# Mutational series of a minibinder against a GNAT family acetyltransferase

The target is an acetyltransferase (GNAT) family protein from Planctomycetota.

Target sequence: MSQIEATVYYLQMTAPPETAGRPLPEETRVERAIDPPVPFYRFLYHAIGGDYQWLSRRKLSDADLAVLLGDPRNELFVLYCQGVPAGMVEFDRRQPNEVEIVQFGLMPERIGQGLGRSLLEWTLARAWSYQPSRVWLHTCSLDHPAALPNYQKRGFTLYREERIQREP

Starting binder sequence: GLSPAEQLAAIERFQALILAELEKTDSPTITISLAGFSPDERAFLRAAVEAARRSGIYYAVDVRLR

All structures and effects come from comparing predicted complexes, and none is measured.

## 1. A51->R

The model output for A51->R indicates improved binding to the target. In the binder's second helix, A51 only grazes target Y52. The longer arginine lies against that ring and hydrogen bonds to the backbone of target D51, so its reach probably accounts for the gain. This mutant becomes the parent, the design to which subsequent mutations are applied.

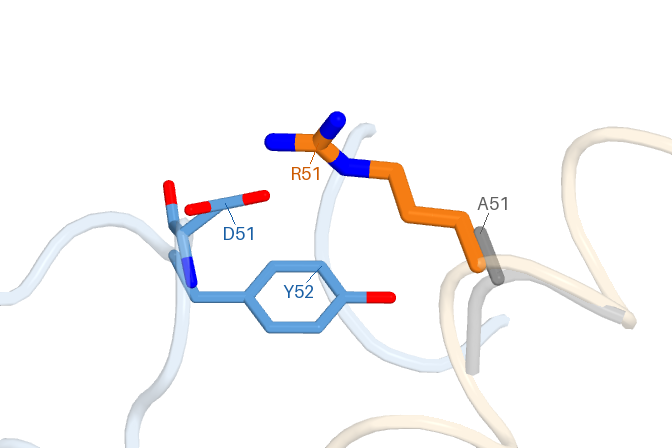
A51->R beside target D51 and Y52, with the old side chain in gray, the new one in orange and target residues in blue. Each close-up shows one of several predicted models, with close polar atoms joined by dashes; only those that persist from model to model count as bonds in the text.

## 2. G56->S

Of the parent and the G56->S mutant, the better predicted binder is the parent, which is retained. Binder loop residue G56 forms backbone-to-backbone hydrogen bonds with target I48 and L106. Serine exchanges these for a bond to the backbone of target G49 and contact with target P108. Binder Y59 gains some packing, but binder S55 and Y58 lose their bonds to the backbones of target I48 and F104, respectively. Even a small side chain appears to unseat this loop.

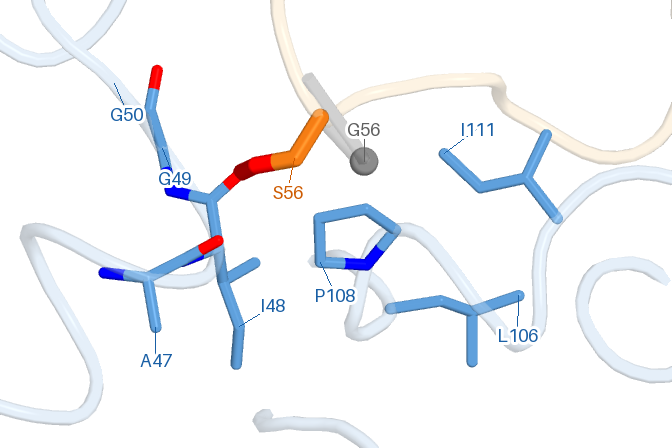
G56->S with target I48, G49, L106 and P108.

## 3. L8->E

When the binder is modified by L8->E, its predicted affinity falls. L8, in the binder's first helix, rests against target R163, whereas glutamate hydrogen bonds to target S141 and forms no salt bridge with the arginine. Binder A60 also gains contact with target G116. One hydrogen bond may be too little to repay the cost of drawing a charged group partly out of water. The parent keeps leucine.

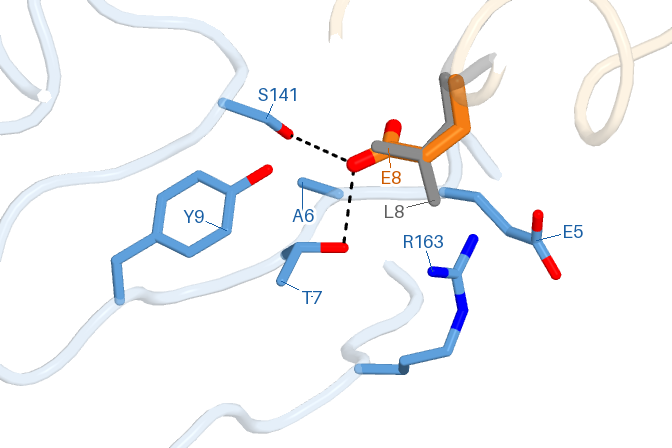
L8->E with target E5, T7, Y9, S141 and R163.

## 4. G56->W

G56->W is expected to make the binder looser than the parent. The loop again loses its backbone bonds to target I48 and L106, and tryptophan offers only a glancing contact with I48 in return. Neighbouring binder S55 also loses its bonds to the backbones of target I48 and G49. As with serine, the side chain probably prevents the close approach that glycine allows, and the mutation is dropped.

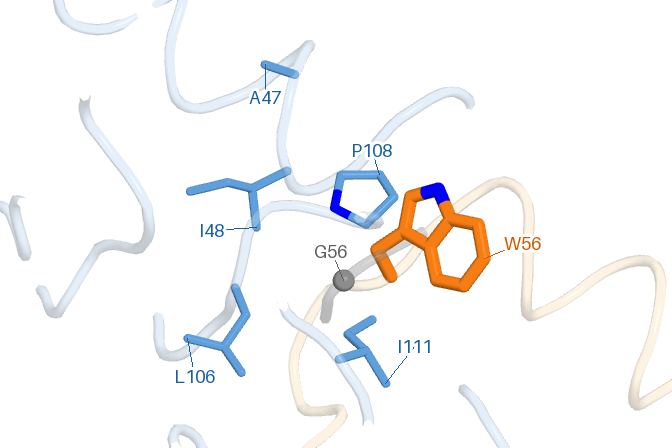
G56->W with target I48, L106, P108 and I111.

## 5. L22->W

For L22->W, the model reports greatly impaired binding. L22, in the binder's first helix, lies against target P149, N150 and K153, and its backbone hydrogen bonds to K153. Tryptophan keeps all of this and adds target A146. The losses occur in the binder loop, where S55 and Y58 no longer bond to the backbones of target I48 and F104. The bulky ring may shift the binder enough to disturb that loop, so extra local contact is no guarantee of a better fit. Leucine stays.

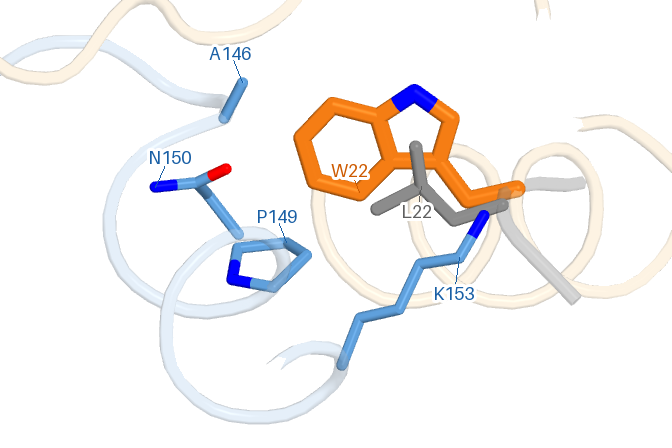
L22->W with target A146, P149, N150 and K153.

## 6. Y58->N

Between the parent and the Y58->N mutant, the prediction favors the mutant. In the binder loop, tyrosine contacts target F104, A147 and Y151. Asparagine preserves the backbone bond with target F104 and the packing against Y151, and adds hydrogen bonds to target T139, D143 and Y151. Binder A60 also comes to rest on target G116. A compact amide, able both to donate and to accept hydrogen bonds, seems well matched to this polar cluster. N58 is carried forward.

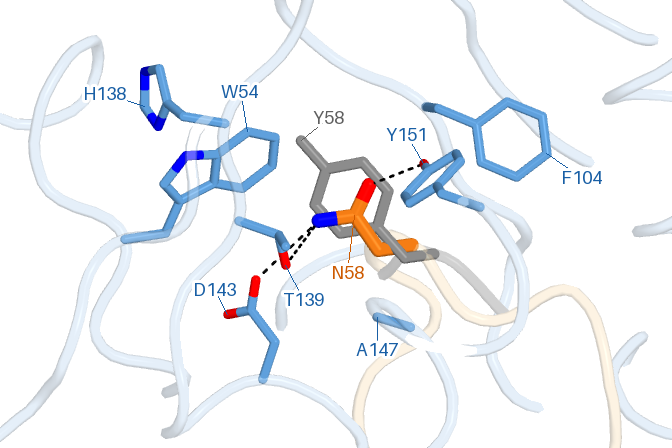
Y58->N with target F104, T139, D143, A147 and Y151.

## 7. N58->M

With N58->M, the computed affinity for the target declines. Methionine retains the loop's backbone bond with target F104 and its contact with target Y151, but the hydrogen bonds to target T139, D143 and Y151 disappear. This supports the inference that asparagine's advantage lies in its polar bonds more than in the removal of the tyrosine ring. The parent is unchanged.

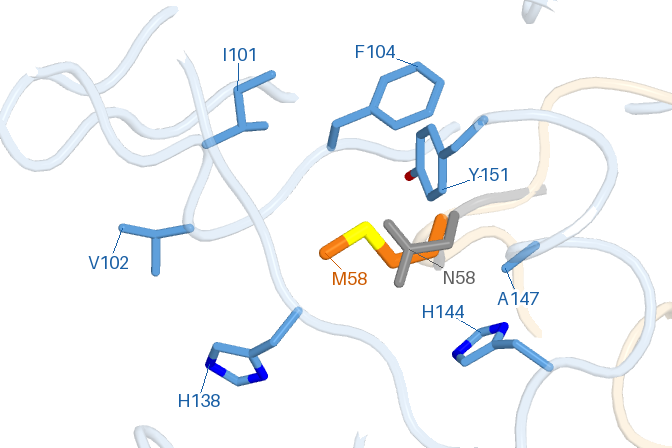
N58->M with target F104, H138, H144 and Y151.

## 8. S55->N

S55->N is predicted to leave the binder neither tighter nor looser than the parent. Serine at this loop position touches target Y52, while asparagine touches target G49. One modest contact apparently substitutes for another, suggesting that either small polar residue is acceptable. Serine is retained.

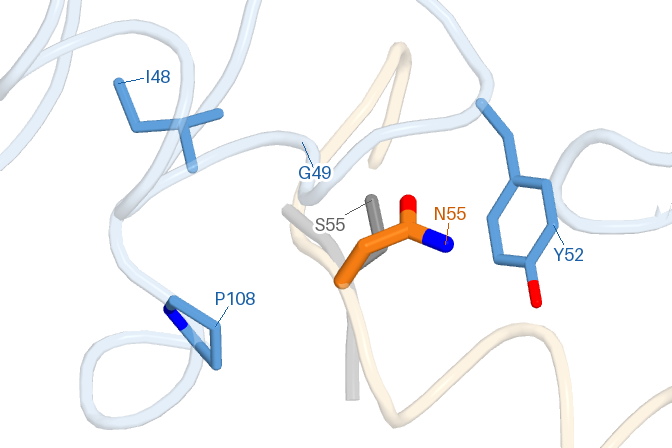
S55->N with target I48, G49, Y52 and P108.

## 9. G56->W

The model output for G56->W, now in the parent carrying N58, shows severely impaired binding. The loop's backbone bonds with target I48 and L106 are lost once more, and tryptophan merely brushes target I48 and H144. Asparagine two residues along evidently does not compensate for the missing glycine, which stays in the parent.

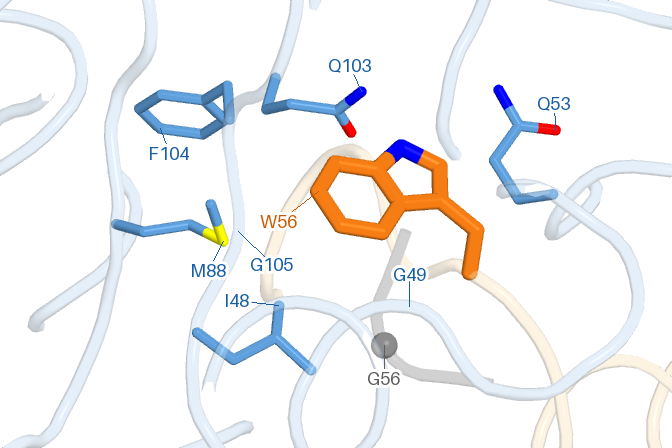
G56->W with target I48, G49, F104 and G105, the old binder being overlaid on the new pose.

## 10. Y59->S

Of the parent and the Y59->S mutant, the better modelled binder is the mutant. Both loop residues contact target I111 and H144, but serine lacks tyrosine's hydrogen bond to H144. Elsewhere, binder Q15 trades contact with target P145 and L148 for a hydrogen bond to target Y9, while binder L8 and R51 gain contact with target A6 and Y52, respectively. The local contacts do not explain the improvement, although a smaller residue may let the whole binder settle differently. S59 is carried forward.

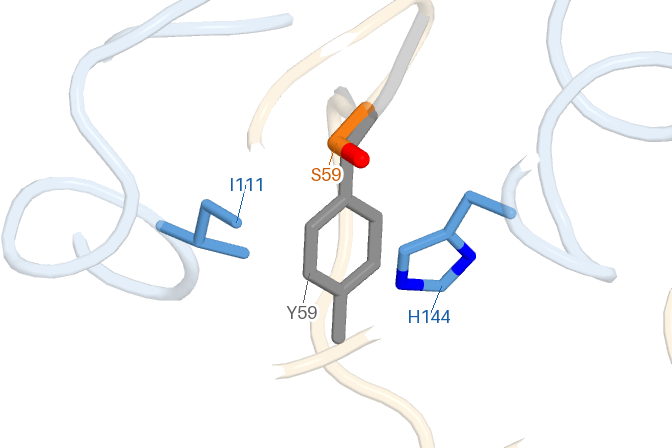
Y59->S with target I111 and H144.

## 11. V61->Q

Modifying the binder through V61->Q lowers its predicted affinity. Valine and glutamine at this loop position both hydrogen bond to target H144 through their backbone. The contacts therefore offer no explanation for the decline, and valine is kept.

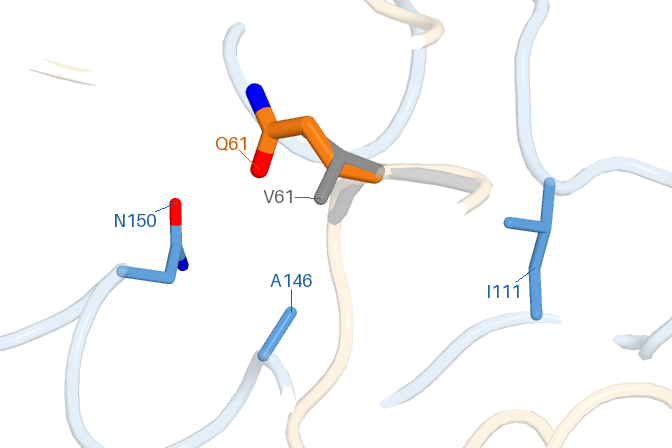
V61->Q with target I111, A146 and N150.

## 12. A52->E

A52->E is expected to give a much looser binder than the parent. A52, in the binder's second helix, sits against target H144. Glutamate instead contacts target P145 and A146 and hydrogen bonds to the A146 backbone. Binder Q15 regains contact with target P145 and L148, but binder N58 loses its bond to target D143, and binder I18 and L8 part from target P145 and A6, respectively. A long, charged side chain probably fits here only by displacing its neighbours. Alanine remains.

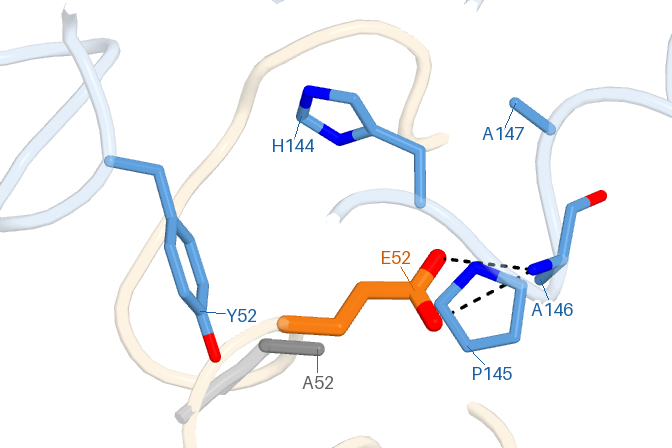
A52->E with target H144, P145 and A146.

## 13. F14->L/L19->F

For F14->L/L19->F, the model reports improved binding. Both positions lie in the binder's first helix. L14 maintains the contact that phenylalanine makes with target P145, while F19 keeps target P149 and extends to target Q152. Binder T29 gains a hydrogen bond to the backbone of target G112, and binder V49 meets target P145, although binder L8 and R51 lose their respective contacts with target A6 and Y52. Redistributing hydrophobic bulk may improve the fit against the target helix, but neither mutation is tested alone, so neither can be credited. Both are carried forward.

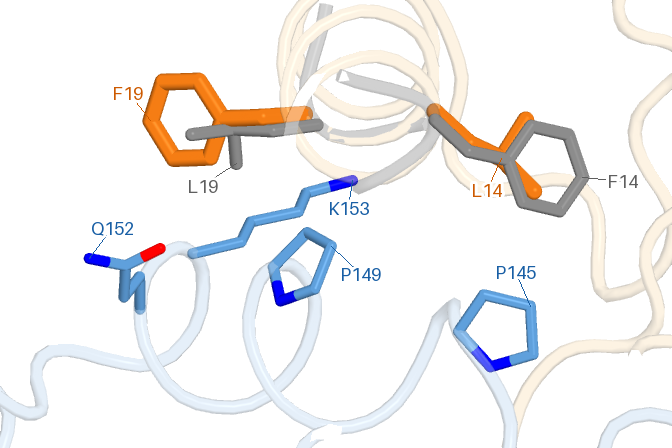
F14->L/L19->F with target P145, P149, Q152 and K153.

## 14. L8->Q

Between the parent and the L8->Q mutant, neither is predicted to bind better. In the first helix, glutamine replaces leucine's contact with target R163 by hydrogen bonds to target T7, Y9 and S141. The neutral amide seems to recover enough bonding to offset the lost packing, which the charged glutamate in mutant 3 does not. Leucine is retained.

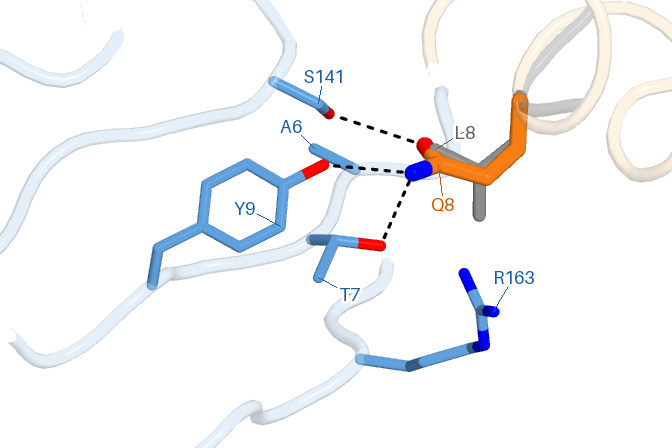
L8->Q with target T7, Y9, S141 and R163.

## 15. I11->M

When the binder carries I11->M, its computed affinity falls. I11, in the binder's first helix, rests on target S141, whereas methionine only skims target S141 and P145. A close approach of like charges between binder E12 and target E161 disappears, but this does not rescue the mutant. Branched isoleucine probably fills the site more snugly than flexible methionine, and it is kept.

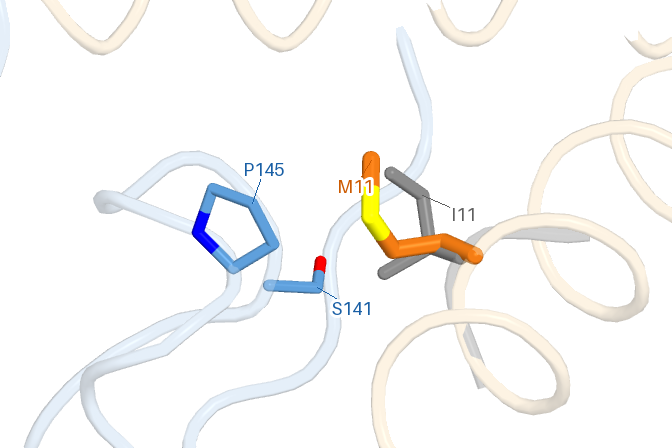
I11->M with target S141 and P145.

## 16. I11->S

I11->S is predicted to make the binder far looser than the parent. Serine gives up isoleucine's contact with target S141 and finds no stable partner. Binder P4, Q15 and V49 also lose contact with target E5, P149 and P145, respectively, although binder E12 gains a salt bridge with target R163. Together with the methionine result, this suggests that isoleucine helps seat the first helix. The mutation is dropped.

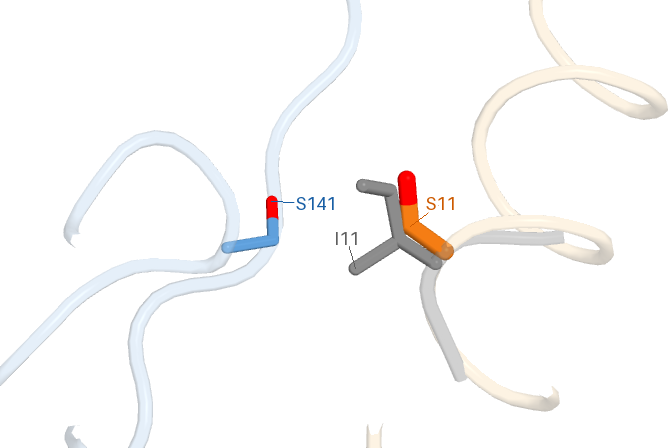
I11->S with target S141.

## Final design and target preferences

The best design is mutant 13, which carries F14->L/L19->F/A51->R/Y58->N/Y59->S. It is predicted to bind far better than the starting design, and its interface is modelled with confidence.

Final binder sequence: GLSPAEQLAAIERLQALIFAELEKTDSPTITISLAGFSPDERAFLRAAVERARRSGINSAVDVRLR

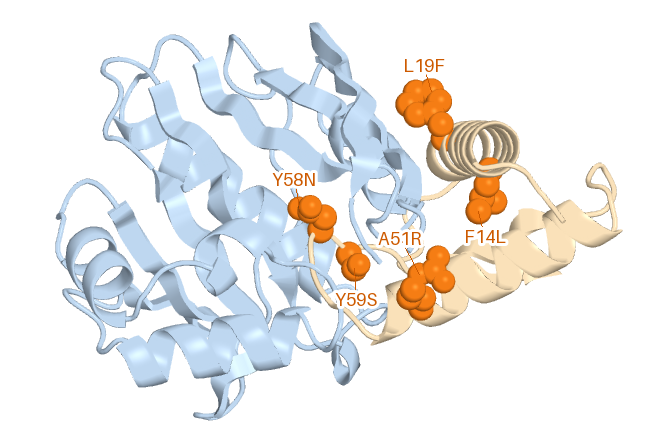
The final complex, with the target in pale blue, the binder in pale orange and the side chains that differ from the start as orange spheres.

The predictions favor a binder loop that lies close along the target backbone. Binder position 56 calls for glycine, which bonds with target I48 and L106. Position 58 does best with asparagine, which reaches target T139, D143 and Y151. Serine is preferred to tyrosine at 59 and valine to glutamine at 61, while 55 accepts serine or asparagine.

In the first helix, the predictions favor well-fitted hydrophobic side chains: binder I11 against target S141, and binder L14, I18, F19 and L22 over the surface around target P145 and P149. Binder position 8 tolerates leucine or glutamine. In the second helix, small A52 suits target H144, and arginine is preferred to alanine at 51, although its initial contacts do not persist in the final complex. Binder D26 forms salt bridges with target R117 and K153, but no mutant tests their importance.

The changes the predictions advise against are a side chain at binder position 56, tryptophan at 22, glutamate at 8 or 52, methionine at 58, and methionine or serine at 11. Several of these make new local contacts while disrupting others, so a substitution is best judged by its effect on the whole interface.